# Mutating an antibody Fv against an AbrB/MazE/SpoVT family protein

Target, an AbrB/MazE/SpoVT family DNA-binding domain-containing protein from Nitrososphaerota (possibly a single domain): MPKAVSVTKKIGKTFKQYGRVTIPQKMLKHSKRREVTVVLEDMRYVFEADKYGRIYLPPEIRQRVEDMQVIEVATSDGNVLVKFKRF

Starting Fv: VH: QVQLKQSGPGLVAPSQSLSITCTVSGFSLTDSEVSWVRQPPGKGLEWLGVIWGSGSTYYNSALKSRLTISKDNSKSQVFLKMNSLQSEDTARYYCASALDEDVEMEYWGQGTSVTVSA VL: DVLMTQSPLSLPVSLGDQASISCRSSQSLLDDDGKAYLEWYLQKPGQSPKLLIYKVSDRFSGVPNRFSGSGSGTDFTLKISRVEAEDLGVYYCFQTLQYPYTFGGGTKLEIK

Modelled complex:
């Protein structure tokens, strides 16, 4: 039974400017079609990671998380989830 | 053997459209990206954009409004279209791809010379 | 966009010399996976570009070990320990961290 695994990342200037989130390749290895789900409140957005494991969030999504400090990347049941947290 | 073969050279009148075909062999377009790069005469390389195996595209910011990259997976063909050509679009246009996951442009087409003149 | 600046624009050498080519990026090419995303290409006269180096310092298959890449963050160097005639041409650095991907302006390695 695969265990939920997570890593956390601080939100910095590069995310605010470009919306880039790099997903560990070992998490993407088990994800269908290299899909990553970004979870915001009760909304879900699906992105495809590039060959280097990156997703790029558009400005409107970045704006919704502009006051958050941490990005959590986790696996759950073969899915890769990205969540945003305050301190 | 991986090969990328491009359509022949073109002379294009100003304000018209450019179309170039890149035909690939030795790999499947569903599994690999194809990039486009151009080089004006005597000048450097300029990245134009990329199409992913999935069909997702990303473009040079300055050219985005005039560029379309598309493909036909079953024919192993990738297409570059650029609208509203001007003299500064005169260049050699390349397609490129990689099978190696760590690099962007391992294999290159021979290039297509495009001249935009009256 | 990430601006890539190369120097010198032209580098005259004698065969057998060591050559050193500089590339600077307007922002760090280091991602949070611990890897930096910088490639080097050589374009010989009348040919398509050819990949030499990826991820700053890794030589691509078939590239002679007289080519070496180094650097960190925003400053990168390509060195050729003993220039041969087949090395002449234009060298381009290329960043693959942030769309749109961008080339440096090129450095022409030519005979003195």
């Amino acid at each position: 039974m695969p265990k939920a695994v997570s890593v956390t990342k601080k939100i910095g200037k590069t995310f605010k400017q470009y919306g880039r989130v790099t997903i560990p390749q070992k998490m993407l290895k088990h994800s269908k079609r290299r899909e990553v789900t970004v979870v915001l409140e009760d909304m879900r957005y699906v992105f495809e990671a590039d060959k280097y494991g990156r997703i790029y969030l558009p400005p409107e999504i970045r704006q919704r998380v502009e006051d958050m400090q941490v990005i959590e990347v986790a696996t759950s049941d073969g899915n890769v989830l990205v969540k945003f947290k305050r301190f | 053997q991986v090969q990328l073969k491009q359509s022949g050279p073109g002379l294009v009148a100003p304000s018209q459209s450019l179309s170039i075909t890149c035909t690939v062999s030795g790999f499947s377009l569903t599994d690999s990206e194809v990039s486009w790069v151009r080089q004006p005469p005597g000048k450097g390389l300029e990245w134009l954009g990329v199409i992913w195996g999935s069909g997702s595209t990303y473009y040079n910011s300055a050219l985005k409004s005039r560029l379309t990259i598309s493909k036909d997976n079953s024919k192993s063909q990738v297409f570059l279209k650029m609208n509203s050509l001007q003299s500064e679009d005169t260049a050699r246009y390349y397609c490129a791809s990689a099978l190696d996951e760590d690099v962007e442009m391992e294999y290159w087409g021979q290039g297509t010379s495009v001249t935009v003149s009256a | 966009d990430v601006l890539m600046t190369q120097s010198p624009l032209s580098l005259p050498v004698s065969l057998g010399d060591q050559a050193s080519i500089s590339c600077r990026s307007s922002q760090s090419l280091l991602d949070d996976d611990g890897k930096a995303y910088l490639e080097w290409y050589l374009q010989k006269p009348g040919q398509s570009p050819k990949l030499l180096i990826y991820k700053v310092s890794d030589r691509f298959s078939g590239v002679p070990n007289r080519f070496s890449g180094s650097g960190s963050g925003t400053d990168f160097t390509l060195k050729i320990s003993r220039v041969e005639a087949e090395d002449l041409g234009v060298y381009y650095c290329f960043q693959t961290l942030q769309y749109p991907y961008t080339f440096g302006g090129g450095t022409k390695l030519e005979i003195k």

The site had an acidic side, where CDR-H2 met Glu48 and Asp50, and a basic side, where CDR-L1 met Lys9, Arg20 and Arg54. CDR-H3 contacted Lys51 and Tyr52, and CDR-L3 lay against Tyr18 and Tyr56.

Binder residues carry H: (heavy) or L: (light) and are numbered sequentially along each chain; target residues have no prefix. All structures and outcomes were computed from models of the interface, not measured. Each step was built on and compared with the reference, the best design up to that point.

## Step 1: H:W52L and L:Q98N

Combining H:W52L with L:Q98N gave a better predicted binder, which became the reference. H:Leu52 kept the tryptophan's packing against Glu48 and Asp50 but left Ala49, while L:Asn98 preserved the Tyr18 contact and Arg20 hydrogen bond. New hydrogen bonds joined the H:Gly53 backbone to Glu48 and H:Glu33 to the Lys51 backbone. The smaller side chains may have let neighbouring residues settle closer.

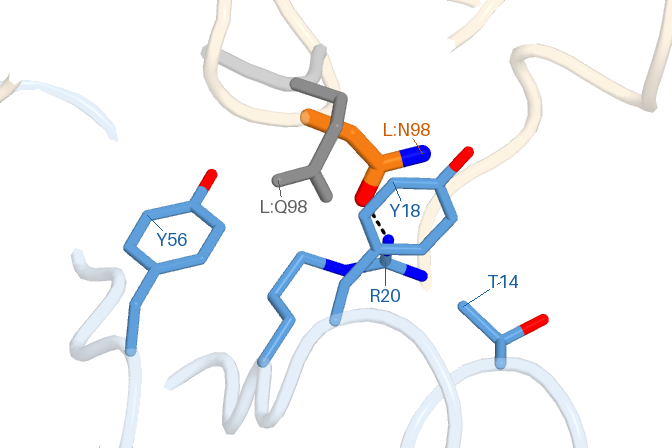
L:Q98N with target Thr14, Tyr18, Arg20 and Tyr56, showing the old side chain in gray, the new in orange and the target's residues in blue. Dashes in these pictures mark polar contacts in a single prediction; the text follows the consensus of the predictions, so the two can differ.

## Step 2: H:S56N and L:Y99V

With H:S56N and L:Y99V, the modelled interaction got weaker. H:Ser56 had hydrogen-bonded Glu48 through both backbone and hydroxyl, whereas asparagine hardly reached it. L:Val99 still lay against Tyr56 but lost the tyrosine's bond to Asp50. Each mutation thus removed a hydroxyl donor from a target carboxylate.

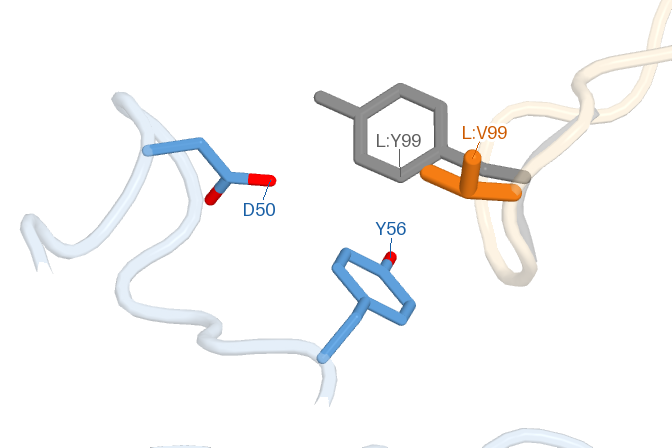
L:Y99V beside target Asp50 and Tyr56.

## Step 3: H:S56L and L:D32W

The variant carrying H:S56L and L:D32W was a much poorer predicted binder. It adopted a different pose, without the bonds from H:Ser56 to Glu48 or the salt bridge from L:Asp32 to Lys9. H:Leu56 lay against target His30 and Lys32, and L:Trp32 against Val7, Lys9, Thr22, Pro24 and Val73. The lost polar pairs had probably helped orient the Fv.

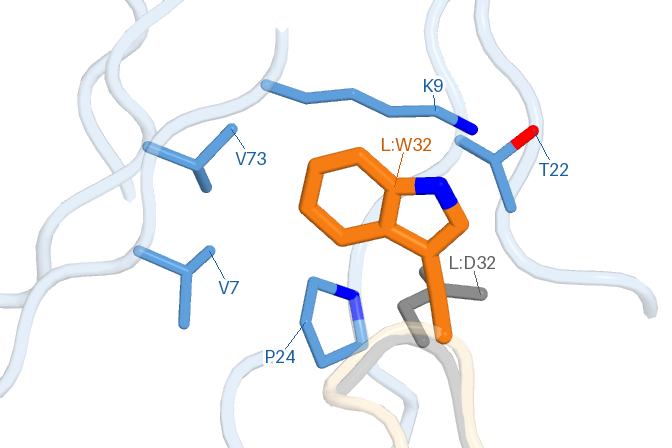
L:D32W with target Val7, Lys9, Thr22, Pro24 and Val73, the old binder laid onto the new pose.

## Step 4: L:Q27W and L:L97V

L:Q27W and L:L97V strengthened the modelled interaction and were carried forward. In CDR-L1, L:Gln27 had reached only Tyr18; the broad indole covered Lys13, Thr14, Gln17 and Tyr18 along a target helix and hydrogen-bonded Thr14. In CDR-L3, valine shifted the packing from Arg20 to Arg54, and the backbones of L:Val97 and L:Leu30 gained bonds to Arg20. Both mutations could have contributed.

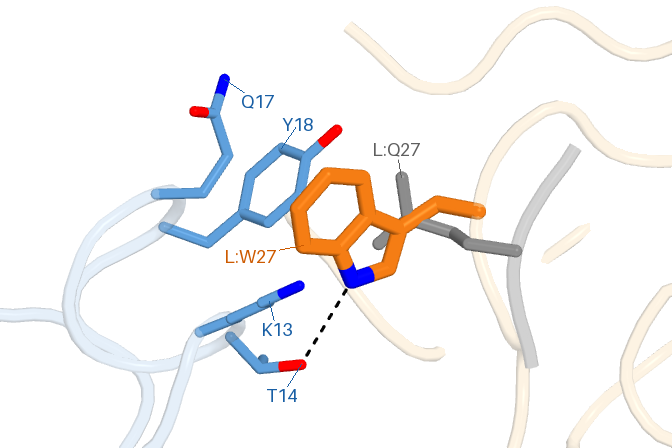
L:Q27W with target Lys13, Thr14, Gln17 and Tyr18.

## Step 5: H:V103Y and L:N98H

After H:V103Y and L:N98H, predicted binding was much weaker. Local contacts did not explain this: H:Tyr103 kept the backbone bond to Lys51, and L:His98 still engaged Tyr18 and Arg20. Elsewhere, H:Gly53 and H:Ser56 lost backbone bonds to Glu48 while H:Ser54 gained a bond to it, so the larger rings may have disturbed CDR-H2 indirectly.

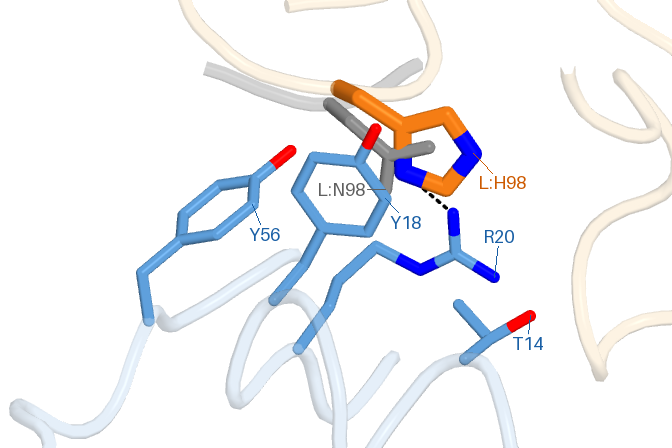
L:N98H among target Thr14, Tyr18, Arg20 and Tyr56.

## Step 6: L:W27Q and L:Y99G

Pairing the reversion L:W27Q with L:Y99G produced a far poorer predicted binder. The Fv could not be placed reliably, so its new contacts were unknown. Two aromatic side chains had been removed together, one covering the helix and the other spanning Asp50 and Tyr56. Glycine may also have loosened CDR-L3.

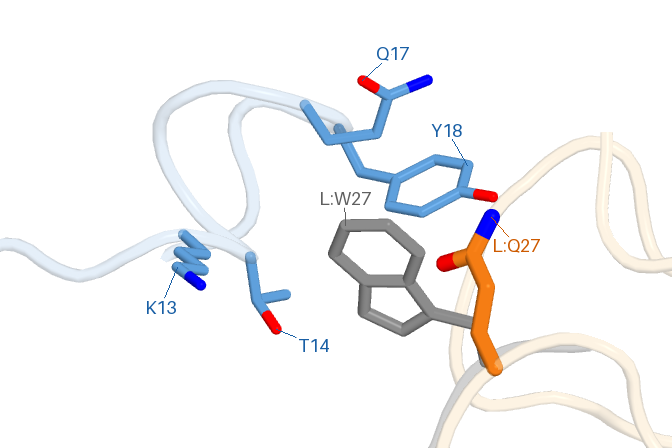
L:W27Q laid onto the reference pose, with target Lys13, Thr14, Gln17 and Tyr18.

## Step 7: H:L52I and H:S56N

The CDR-H2 mutations H:L52I and H:S56N greatly weakened the modelled interaction. Leucine had packed against Glu48 and Asp50, and serine had bonded Glu48; both replacements only grazed Glu48, and H:Gly53 lost its bond to it. Isoleucine branches nearer the backbone and asparagine is larger than serine, so either may have distorted the loop around the carboxylate.

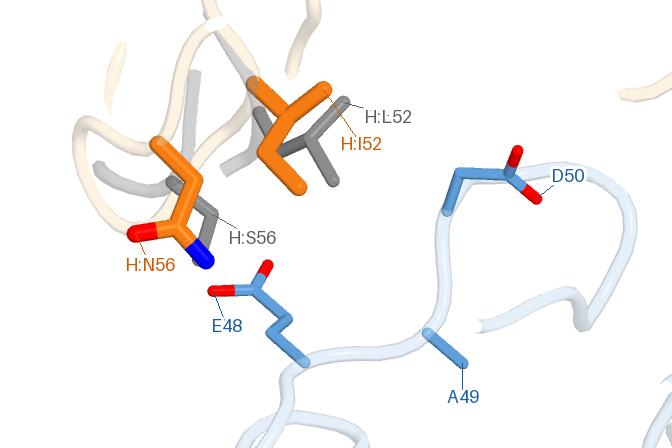
H:L52I and H:S56N near target Glu48, Ala49 and Asp50.

## Step 8: L:W27Q and L:D58T

A much poorer predicted binder resulted from L:W27Q with L:D58T. Glutamine contacted only Tyr18, giving up Lys13, Thr14 and Gln17, and two CDR-H2 backbone bonds to Glu48 also disappeared. Neither L:Asp58 nor L:Thr58, in CDR-L2, touched the target consistently. Loss of the indole was therefore the likelier cause, although it was not tested alone.

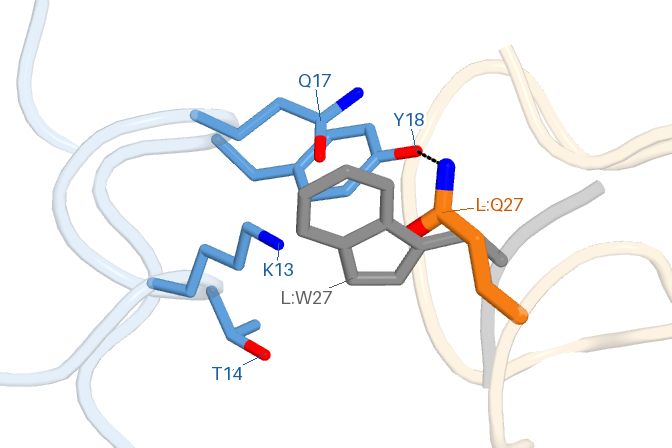
L:W27Q beside target Lys13, Thr14, Gln17 and Tyr18.

## Step 9: H:E33D and L:Y99V

H:E33D together with L:Y99V left the modelled interaction far weaker, and no dependable pose emerged. In the reference, H:Glu33 of CDR-H1 lay against Lys51 and bonded its backbone, which aspartate, one methylene shorter, may not have reached. L:Val99 again lacked a hydroxyl for Asp50.

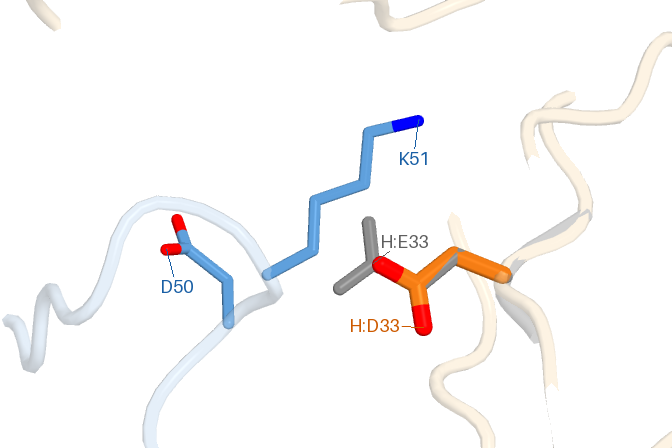
H:E33D laid onto the reference pose, with target Asp50 and Lys51.

## Step 10: H:L52R and H:E101I

Introducing H:L52R and H:E101I made the Fv a much poorer predicted binder. Despite the acidic surroundings, arginine formed no salt bridge and merely brushed Asp50, forfeiting leucine's packing. H:Ile101 packed against Lys51, which the glutamate had scarcely contacted, but H:Glu33, H:Gly53 and H:Ser56 each lost a hydrogen bond. Fit seemed to matter more here than complementary charge.

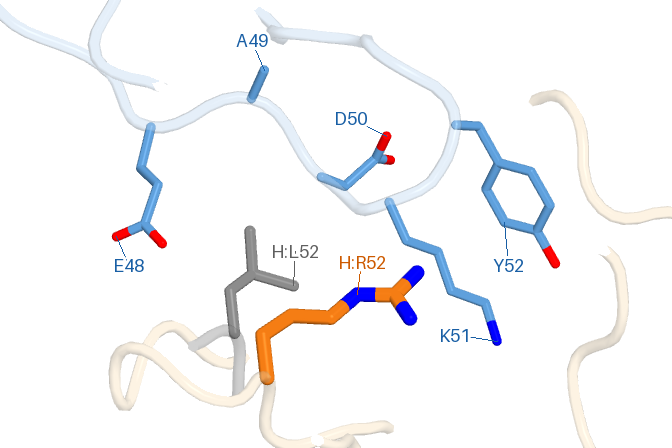
H:L52R with target Glu48, Ala49, Asp50, Lys51 and Tyr52.

## Step 11: H:D100G and L:D32A

Removing two carboxylates through H:D100G and L:D32A weakened predicted binding. L:Ala32 stayed against Thr22 but lost the packing and salt bridge with Lys9. In CDR-H3, H:Asp100 had bonded Lys51 through its backbone; glycine did not, perhaps because the loop became more flexible.

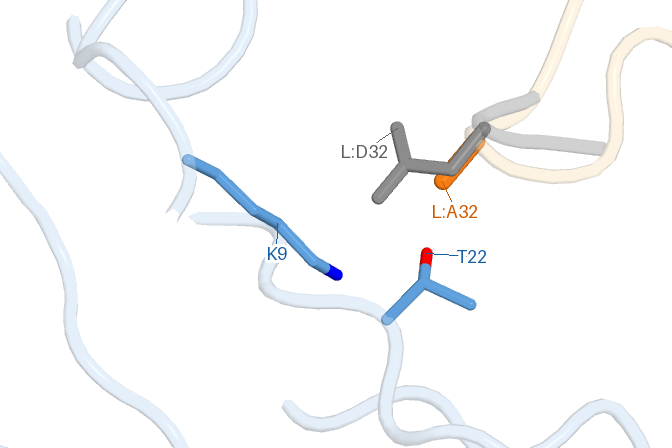
L:D32A beside target Lys9 and Thr22.

## Step 12: H:S54Y and H:E104L

With H:S54Y and H:E104L, the modelled interaction got stronger, and this variant became the reference. H:Tyr54 retained serine's packing and backbone bond at Glu48 and also reached Arg33 in a target loop, while H:Gly55 added another backbone bond to Glu48. Aromatic rings commonly pack well against arginine. These gains apparently outweighed the Tyr52 hydrogen bond lost at H:Leu104, which made little contact.

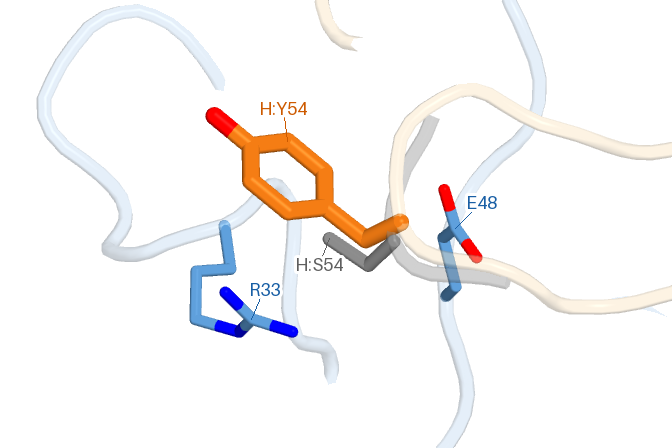
H:S54Y with target Arg33 and Glu48.

## Step 13: H:Y54Q and L:D31Y

H:Y54Q plus L:D31Y yielded a far poorer predicted binder. H:Gln54 kept the contacts with Arg33 and Glu48. L:Tyr31 packed against Arg20, Thr22 and Arg54 and hydrogen-bonded the last two, but could not reproduce aspartate's salt bridges to both arginines. L:Trp27 also lost Thr14. The missing charge was a plausible cause, even though L:Asp32 picked up a bridge to Arg20.

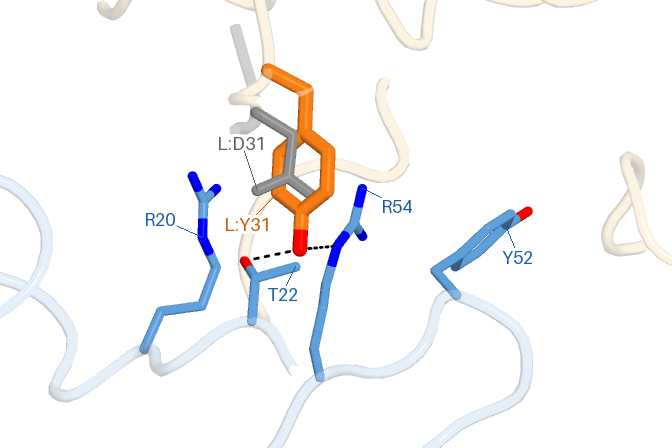
L:D31Y among target Arg20, Thr22, Tyr52 and Arg54.

## Step 14: H:Y58K and L:D32Y

The mutations H:Y58K and L:D32Y made the modelled interaction weaker. Lysine largely gave up the packing of H:Tyr58 against target Tyr56. L:Tyr32 contacted Lys9 and Thr22 but, being neutral, formed no salt bridge. The bond from L:Tyr99 to Asp50 was lost as well.

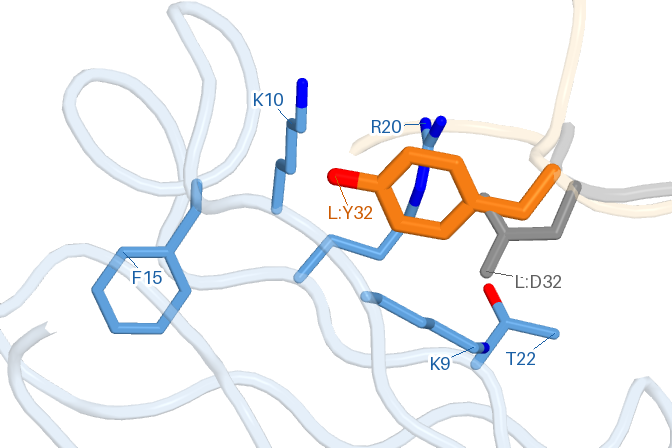
L:D32Y with target Lys9, Lys10, Phe15, Arg20 and Thr22.

## Step 15: L:V97W and L:Y99F

In CDR-L3, L:V97W and L:Y99F gave a poorer predicted binder. Where valine had packed against Arg54, L:Trp97 reached Thr14, Tyr18 and Arg20. Meanwhile L:Trp27 lost Thr14 and framework L:Val2 lost Tyr18, suggesting competition for one surface. L:Phe99 kept Tyr56 and gained a backbone bond to it, but could no longer hydrogen-bond Asp50.

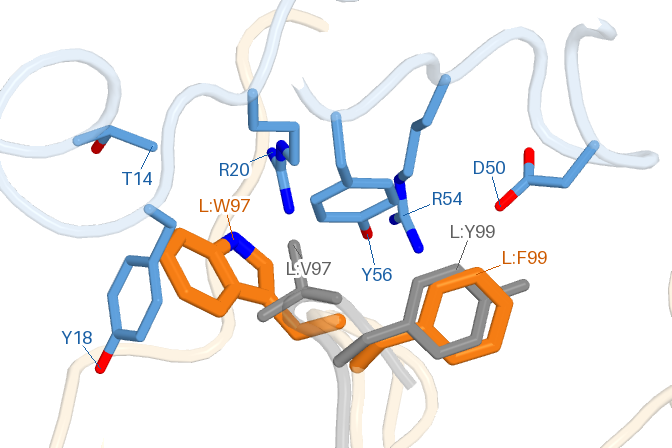
L:V97W and L:Y99F with target Thr14, Tyr18, Arg20, Asp50, Arg54 and Tyr56.

## Step 16: L:W27A and L:N98W

When L:W27A was combined with L:N98W, predicted binding weakened sharply. The pose was too uncertain for contacts to be assigned. Alanine was presumably too small to cover the helix, and tryptophan may have crowded the space that L:Asn98 occupied beside Tyr18 and Arg20.

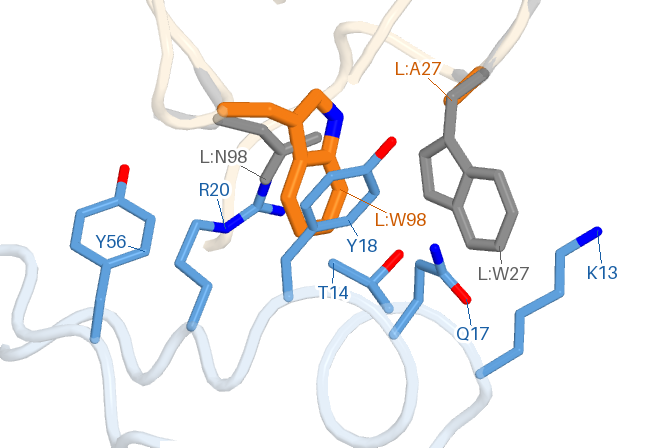
L:N98W and L:W27A laid onto the reference pose, with target Lys13, Thr14, Gln17, Tyr18, Arg20 and Tyr56.

## Step 17: H:Y54S and L:N98Q

Restoring two starting residues with H:Y54S and L:N98Q weakened the modelled interaction. Serine held Glu48 but no longer reached Arg33, and the H:Gly55 bond disappeared, mirroring step 12. L:Gln98 kept asparagine's partners, although nearby L:Val2 lost Tyr18 and L:Trp27 lost its Thr14 bond. Either reversion could have mattered.

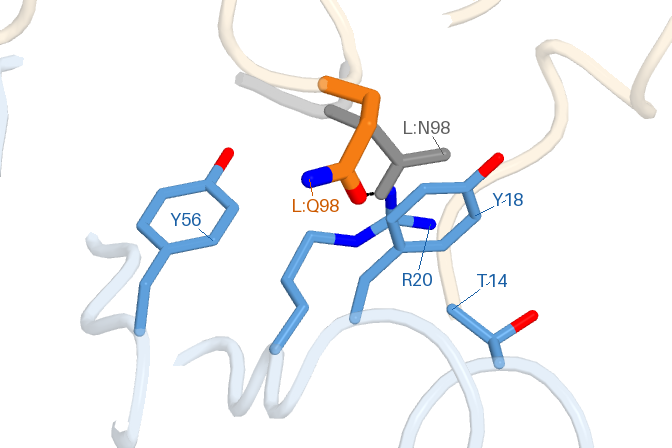
L:N98Q among target Thr14, Tyr18, Arg20 and Tyr56.

## Step 18: H:S56L and H:Y58I

The Fv bearing H:S56L and H:Y58I was a poorer predicted binder. H:Leu56 preserved the backbone bond and packing at Glu48 but lacked serine's hydroxyl bond. H:Ile58 made no consistent target contact, probably because it was too short to reach Tyr56 as the tyrosine had.

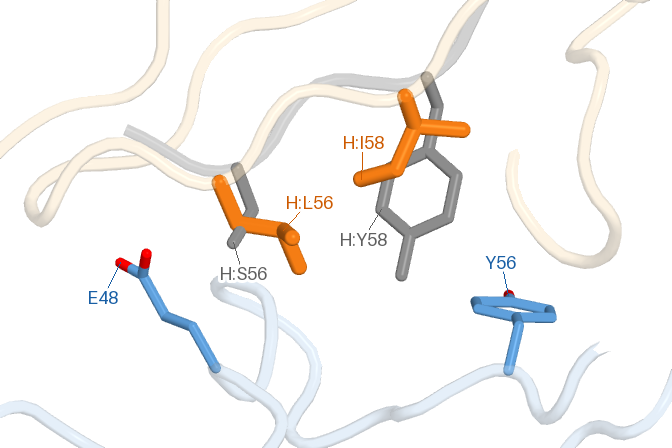
H:S56L and H:Y58I with target Glu48 and Tyr56.

## The resulting design

The step 12 variant was the best overall, a far better predicted binder than the starting Fv, with a confidently modelled interface. It carried H:W52L, H:S54Y, H:E104L, L:Q27W, L:L97V and L:Q98N.

Final Fv: VH: QVQLKQSGPGLVAPSQSLSITCTVSGFSLTDSEVSWVRQPPGKGLEWLGVILGYGSTYYNSALKSRLTISKDNSKSQVFLKMNSLQSEDTARYYCASALDEDVLMEYWGQGTSVTVSA VL: DVLMTQSPLSLPVSLGDQASISCRSSWSLLDDDGKAYLEWYLQKPGQSPKLLIYKVSDRFSGVPNRFSGSGSGTDFTLKISRVEAEDLGVYYCFQTVNYPYTFGGGTKLEIK

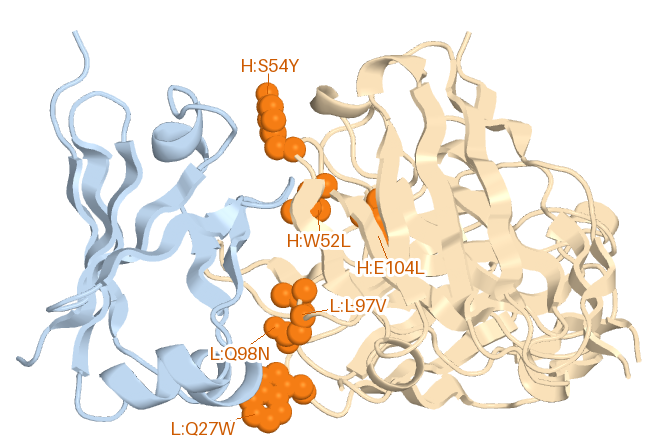
The final complex, with the target in pale blue, the binder in pale orange and side chains that differ from the start as orange spheres.

## What the target wanted from a binder

Because mutations came in pairs, preferences at single positions remained inferences. On the acidic side, the predictions favored a CDR-H2 that offered Glu48 backbone hydrogen bonds from H:Gly53 through H:Ser56, plus the small hydroxyl side chain of H:Ser56. Medium-sized, aliphatic H:Leu52 packed alongside, with the rings of H:Tyr54 against Arg33 and H:Tyr58 against Tyr56. Lys51 was held by H:Glu33 and the CDR-H3 backbone.

In the light chain, the predictions favored the large aromatic L:Trp27 across the helix, and carboxylates at L:Asp31, for Arg20 and Arg54, and L:Asp32, for Lys9. CDR-L3 fared best with compact L:Val97 and L:Asn98, followed by L:Tyr99, which supplied a ring for Tyr56 and a hydroxyl for Asp50.

The predictions argued against trading these salt bridges or hydroxyl bonds for extra packing, shrinking L:Trp27, putting rings in place of L:Val97 or L:Asn98, and replacing H:Leu52 with isoleucine or arginine. Added bulk was favored where it reached uncovered target surface and left the bonds to Glu48 and the basic residues intact.